Interviewer: The target is a CHC2-type zinc finger domain-containing protein from Xanthomonadales: MKASLPMNTRQAVASMRGLYGKPRRLPEHWRDRLPDPDAYYRARIPSLGKAHGNGWAQGRCPFHDDGTASLSVNLAHGGWKCFAGCGGGDLVGFHVRVSGLPFTDAVRDLLGVRA

The starting minibinder is: QSAYERLLSDVKGMARLMRNYLRKTRREAREKGTEEAARKYRQGRRRWREFRRESRRALAALA

Computed backbone of the complex, before any changes:
């Protein structure tokens, strides 16, 4: 017999994070201290072209063997998307993926503070 | 700037780049003639259609 209430996967994941892992504390207002997306992405994606008027630039995705330049990044707010299906997100999400670090460690790495 | 306006700006910016990507993958498929290049182009066309549907839906939700 199925459970009487449907389970929301997002709610279940959030609940498990509270039970099994305590994130290390981040500095207050850490989002305001993140690096400039333009400097961040150009240092890591040498193939990035010039940005368009709304901040979007295109380059080779580091998450797959990309000869076609399938990655788009916004150099003003840091959003990104790979048109080849690798994913997308914000600048912190990009750094998590490229560094392999857990979220809190990736943020600390971006801020230049010790882990 | 409203959430709707910010999303619309991002949709327009990404759409331009997706069209550039499609043009490049189409050219590669024509020049190389391989099944891999053709598959990449077909996958890109599918992702373009999905992007348009998702963008329209997301914009409507904020309107």
């Amino acid at each position: 017999m199925k459970a009487s209430l449907p389970m929301n996967t997002r709610q279940a994941v959030a609940s498990m994070r509270g039970l099994y892992g305590k994130p290390r504390r981040l500095p207050e207002h850490w989002r305001d201290r993140l690096p400039d997306p333009d400097a961040y992405y150009r240092a890591r994606i040498p193939s990035l072209g010039k940005a368009h008027g709304n901040g979007w630039a295109q380059g080779r995705c580091p998450f797959h063997d990309d000869g076609t330049a399938s990655l788009s990044v916004n150099l003003a707010h840091g959003g990104w998307k790979c048109f080849a299906g690798c994913g997308g997100g914000d600048l912190v999400g990009f750094h998590v993926r490229v560094s392999g670090l857990p979220f809190t460690d990736a943020v600390r790495d971006l801020l230049g503070v010790r882990a | 700037q409203s959430a709707y306006e910010r999303l619309l700006s991002d949709v327009k910016g990404m759409a331009r780049l997706m069209r550039n990507y499609l043009r490049k993958t189409r050219r590669e498929a024509r020049e190389k003639g391989t099944e891999e290049a053709a598959r990449k182009y077909r996958q890109g066309r599918r992702r373009w259609r999905e992007f348009r549907r998702e963008s329209r839906r997301a914009l409507a939700a904020l309107a």

Where do they meet?

Designer: Two binder helices face the target's strand residues Trp56, Ala57, Gln58 and Ser72, along with loop residues including His52, Asn54, Thr68, His77 and Phe83. All structures and outcomes here are computed, with a predicted interface score judging each round in place of an assay.

Interviewer: What does the first round, S9P/R16Y/N20K, do?

Designer: It is predicted to destabilize the complex greatly. Pro9 and Tyr16 still touch the target's Asn54 and His52, respectively, but both hydrogen bonds are gone, while Lys20 remains peripheral. Proline also lacks a backbone NH and can strain a helix, though no mutation can be blamed individually.

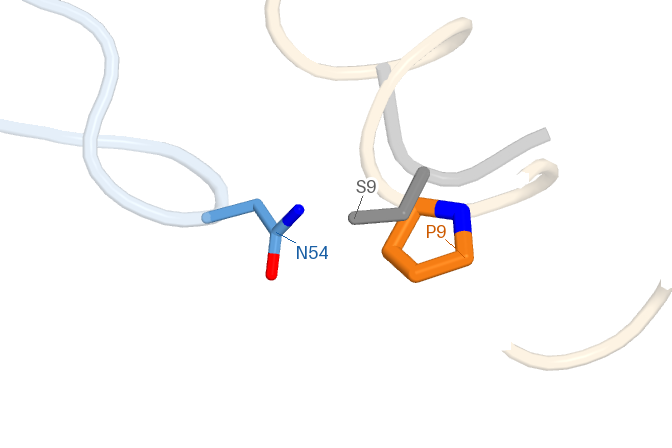
S9P beside target Asn54, with the old side chain gray, the new one orange and target residues blue. Here and below, any dashes link polar atoms that lie close in one sampled model; the text counts only contacts that most of the models share.

Interviewer: And R16N alone?

Designer: Predicted affinity is lower. Arg16 lies against the target's His52 and hydrogen-bonds to it, whereas Asn16 makes no lasting contact, probably because it is too short.

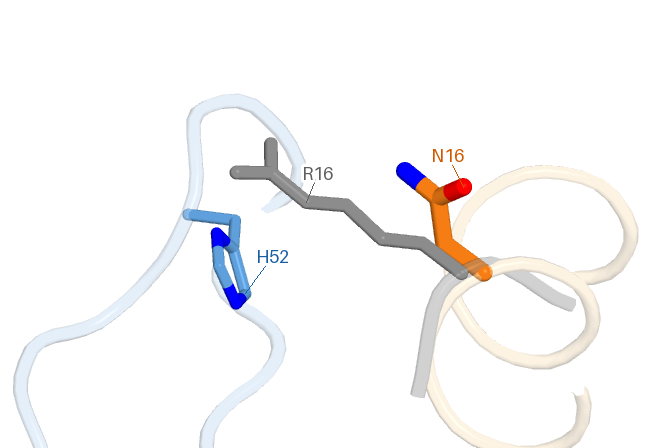
R16N near target His52.

Interviewer: What about E28A?

Designer: Computed binding goes down sharply, and the binder cannot be placed reliably. Alanine lacks the carboxylate with which Glu28 hydrogen-bonds to the target's Thr68, suggesting that this bond anchors the first helix.

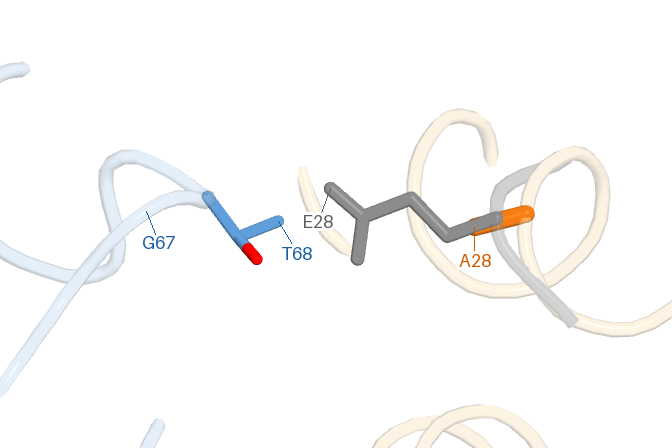
E28A overlaid on the earlier pose, near target Gly67 and Thr68.

Interviewer: How does Y21F fare?

Designer: It is far inferior by the score, with an uncertain pose. Tyr21 rests against the target's Thr68, Ser70 and Phe83. Only its hydroxyl is removed, which may suit those polar neighbors, but no modelled hydrogen bond explains the loss.

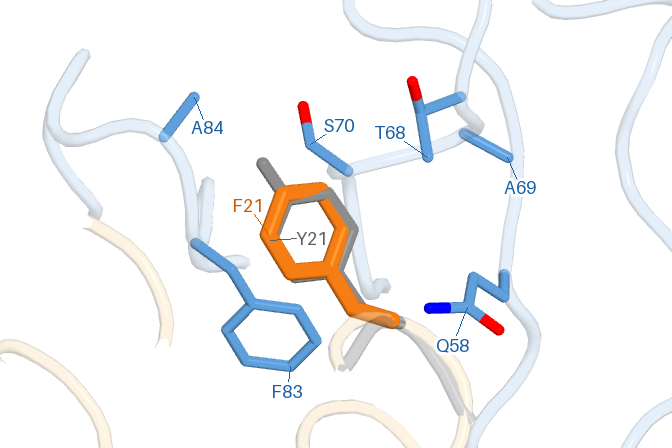
Y21F overlaid on the earlier pose, near target Thr68, Ser70 and Phe83.

Interviewer: What happens with R47L, on the second helix?

Designer: Predicted affinity falls steeply, and no dependable pose emerges. Arg47 lies along the target's Ala84 and Gly85, hydrogen-bonding to the Ala84 backbone. Leucine's side chain cannot make such a bond, so this loop may need a polar partner.

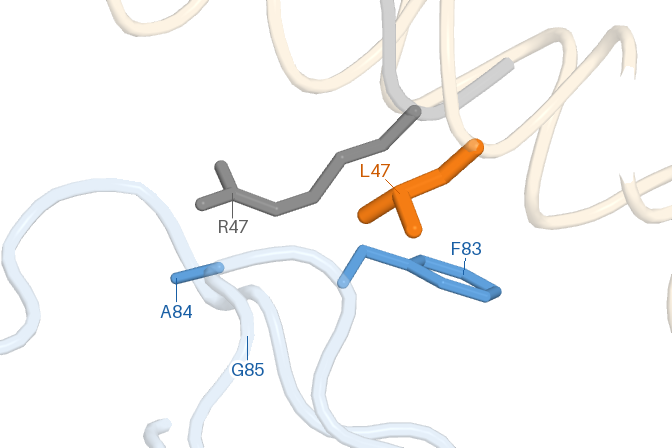
R47L beside target Phe83, Ala84 and Gly85.

Interviewer: And S9D/L17F/Y21F together?

Designer: The combination is predicted to destabilize the complex severely, leaving its arrangement unresolved. Phenylalanine may crowd the spot where Leu17 meets the target's Trp56, Ala57, Gln58, Ser72 and Phe83, and Asp9 adds charge near its Asn54. However, Y21F alone could account for the drop.

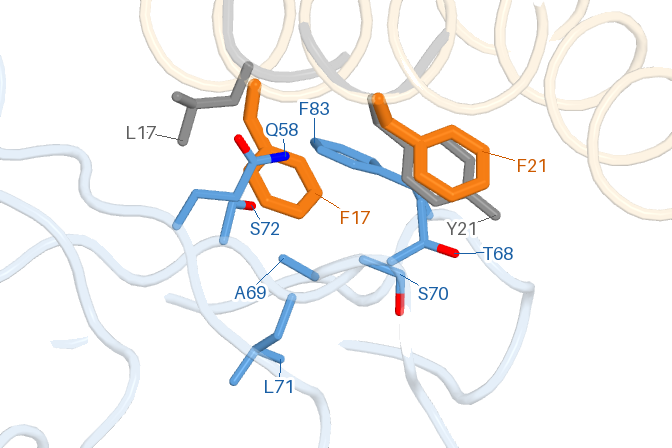
L17F and Y21F overlaid on the earlier pose, near target Gln58, Ser70, Ser72 and Phe83.

Interviewer: What does L17I do?

Designer: Computed binding goes far down, with no trustworthy placement. Isoleucine is just as hydrophobic but branches nearer the backbone, so leucine's fit between the target's Trp56 and Phe83 probably depends on shape.

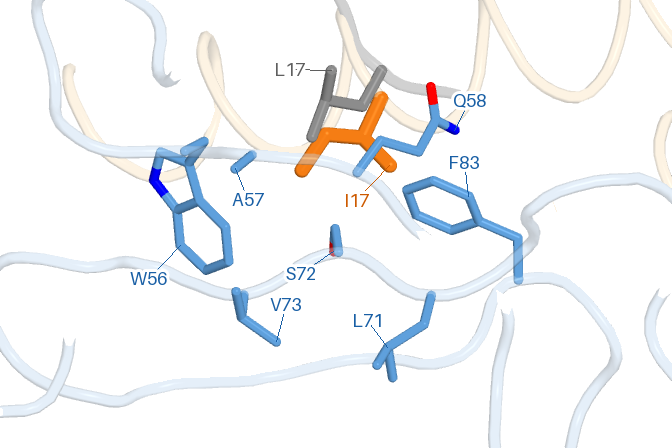
L17I overlaid on the earlier pose, near target Trp56, Gln58 and Phe83.

Interviewer: Next is M14V/M18F/N20K.

Designer: This is superior by the score and becomes the parent sequence, the first change to be kept. Val14 retains methionine's contact with the target's Trp56 and adds Phe83, which Phe18 also meets, as Met18 did. Lys20 only grazes the target's Gln58, while Leu17 loses its backbone hydrogen bond there and its contact with target Ser72. Firmer hydrophobic packing around Phe83 may outweigh those losses, but the credit is shared.

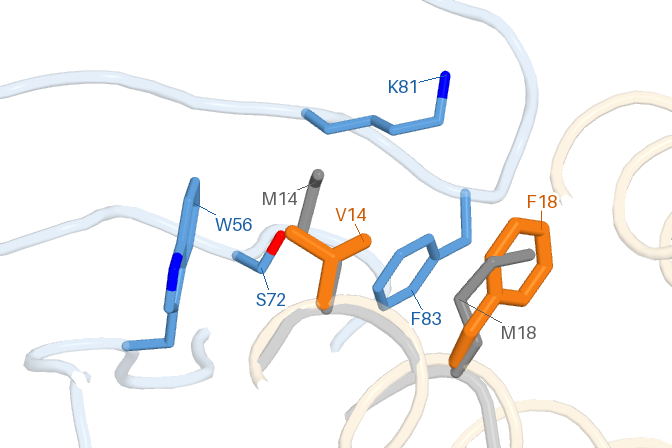
M14V and M18F near target Trp56, Ser72, Lys81 and Phe83.

Interviewer: From that parent, what about F18I/K40H/R47Y?

Designer: Predicted affinity is much lower, and the pose is in doubt. The binder gives up Phe18's ring beside target Phe83, the lysine bonded to target Thr68 and the arginine bonded to the target's Ala84 backbone. Any of these could matter.

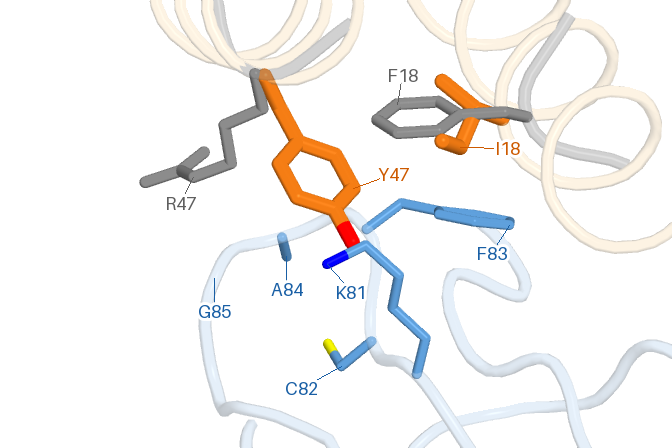
R47Y and F18I overlaid on the earlier pose, near target Phe83, Ala84 and Gly85.

Interviewer: And G13K/R16H/T25A?

Designer: That is far inferior by the score and yields no reliable arrangement. Gly13 sits close to the target's Asn54 and Trp56, where lysine may not fit. His16 also shortens the reach toward target His52, and Ala25 trims a residue skimming target Thr68, so the cause stays open.

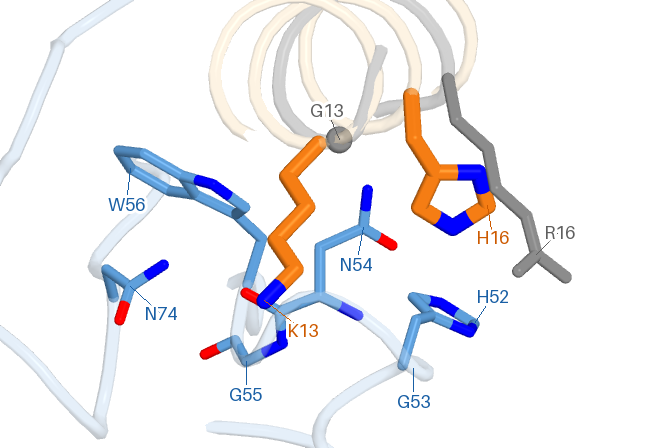
G13K and R16H overlaid on the earlier pose, near target His52, Asn54 and Trp56.

Interviewer: How does L17M compare?

Designer: It is predicted to destabilize the complex markedly. Met17 gains the target's His52 and Ser72 and a backbone hydrogen bond to Gln58, but loses Trp56. Leucine's snug fit against that ring may count for more than the added contacts.

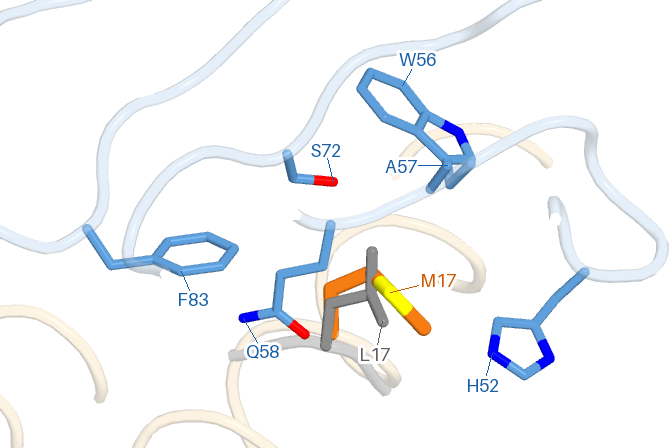
L17M among target His52, Trp56, Gln58, Ser72 and Phe83.

Interviewer: What comes of S9I/L17N/R47N?

Designer: Computed binding drops a long way. Ile9 touches the target's Asn54 without the former backbone hydrogen bond. Asn17 bonds to target Gln58 and Ser72 but leaves Trp56 and Ala57, and Asn47 bonds to the target's backbone at Phe83 instead of Ala84. A polar group in leucine's hydrophobic seat may be costly, though this round cannot separate the effects.

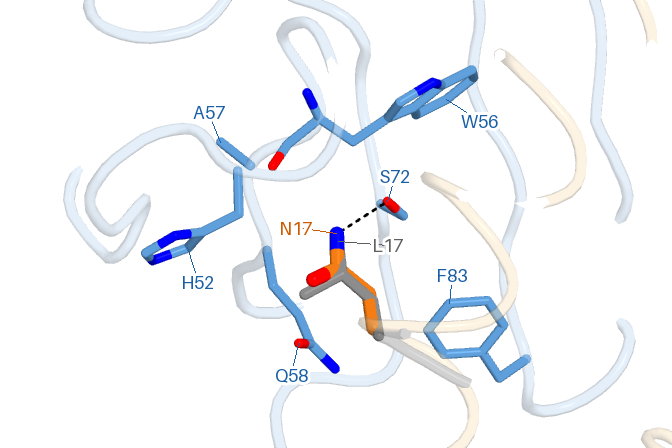
L17N among target Trp56, Ala57, Gln58, Ser72 and Phe83.

Interviewer: What about K12H?

Designer: Predicted affinity is essentially unchanged, and the parent sequence stays. Both side chains merely brush the target's Asn54, so little seems to be at stake.

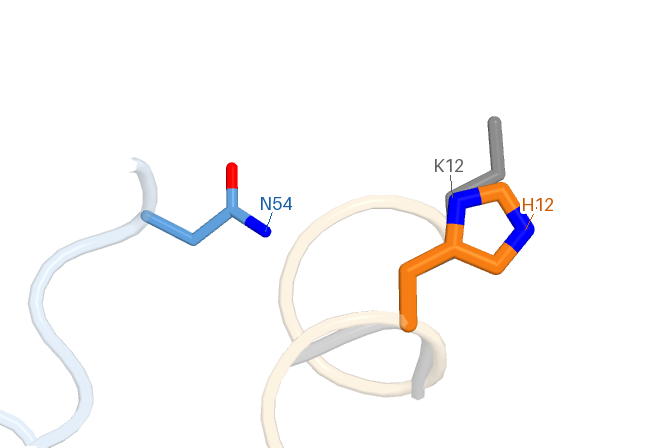
K12H near target Asn54.

Interviewer: And Y21I?

Designer: By the score it is greatly inferior, and its placement is unclear. Isoleucine has neither ring nor hydroxyl and probably cannot span the target's Thr68, Ser70 and Phe83 as tyrosine does.

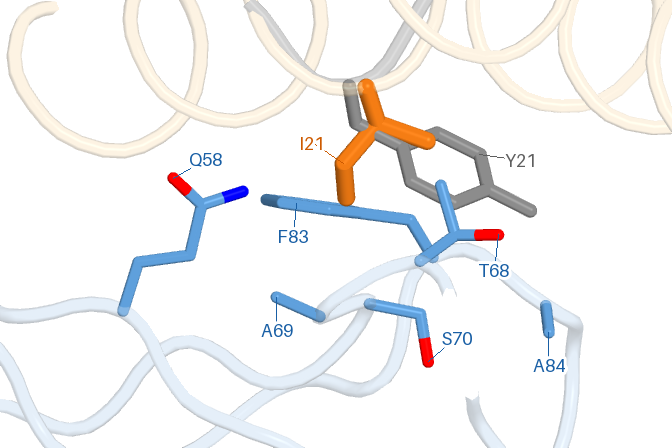
Y21I overlaid on the earlier pose, near target Thr68, Ser70 and Phe83.

Interviewer: How does F18Y/K20E/Y21R turn out?

Designer: Computed binding goes down heavily, without a credible pose. Tyr18 adds a hydroxyl near the target's Phe83, Glu20 reverses a charge near its Gln58, and arginine replaces Tyr21. Earlier results make that last change a suspect, but it is not isolated.

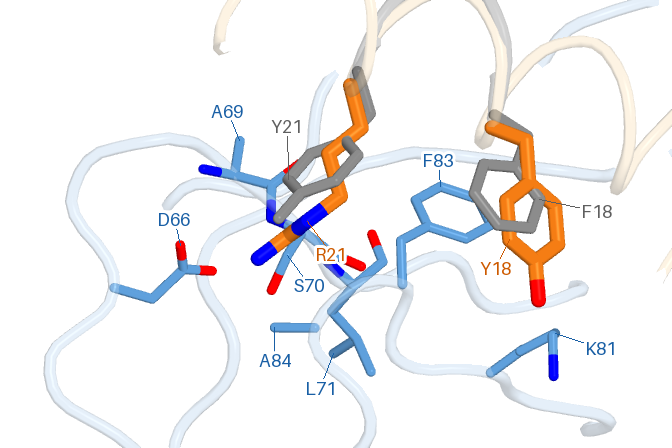
Y21R and F18Y overlaid on the earlier pose, near target Ser70, Lys81 and Phe83.

Interviewer: What does F51Y do?

Designer: Predicted affinity is far lower, and the binder's position becomes uncertain. Phe51 has only a glancing contact with the target's Lys81, which does not explain this. The hydroxyl might disturb packing between the binder's helices.

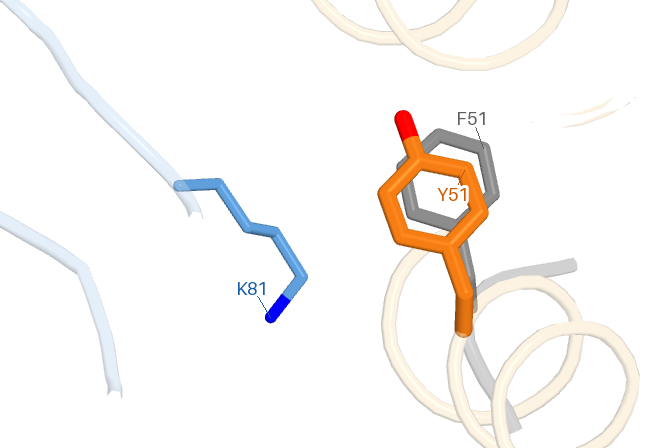
F51Y near target Lys81.

Interviewer: And R47N alone?

Designer: It is predicted to stabilize the complex and becomes the parent sequence. Asn47 gives up arginine's contacts with the target's Ala84 and Gly85 and hydrogen-bonds to the Phe83 backbone. A short amide may hold this loop with less loss of flexibility. The drop with S9I/L17N/R47N therefore probably comes from the other two mutations.

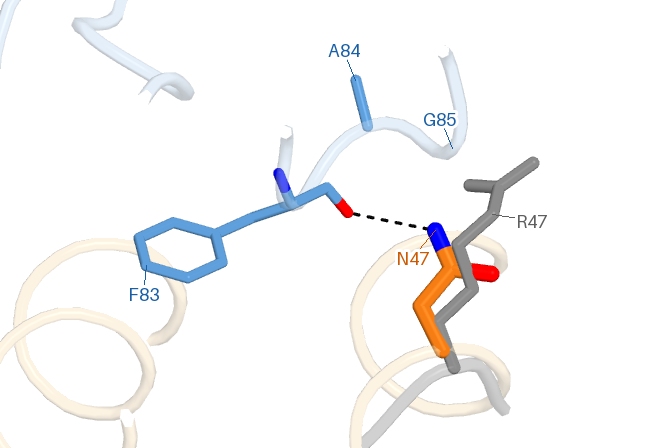
R47N beside target Phe83, Ala84 and Gly85.

Interviewer: Which design is best overall?

Designer: The one carrying M14V/M18F/N20K/R47N, which is far superior to the start by the score and has a confidently predicted interface: QSAYERLLSDVKGVARLFRKYLRKTRREAREKGTEEAARKYRQGRRNWREFRRESRRALAALA

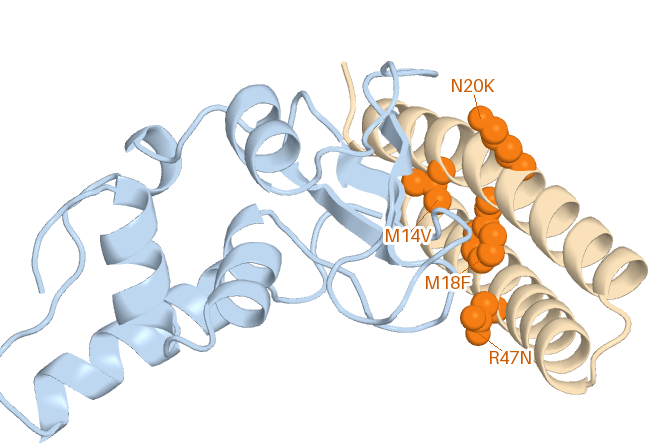
The final complex, with the target pale blue, the binder pale orange and side chains that differ from the start as orange spheres.

Interviewer: So what does this target want from a binder?

Designer: The predictions favor hydrophobic cover over the target's Trp56 and Phe83, supplied by the binder's Val14, Leu17, Phe18 and Tyr21. Leucine at 17 and tyrosine at 21 look especially specific, since even close relatives fare badly.

Around that core, they favor hydrogen bonds: the binder's Glu28 and Lys40 to target Thr68, its Asn47 to the target's Phe83 backbone, its Ser9 to target Asn54, and its Asp10 to target Trp56 and His77, although Asp10 is never varied. Binder position 12 tolerates histidine.

In the binder, the predictions argue against replacing Leu17 or Tyr21, shortening Arg16 to asparagine, removing Glu28's carboxylate, or putting leucine at 47 or tyrosine at 51. They favor a close fit to the target's two aromatic rings over simply touching more residues.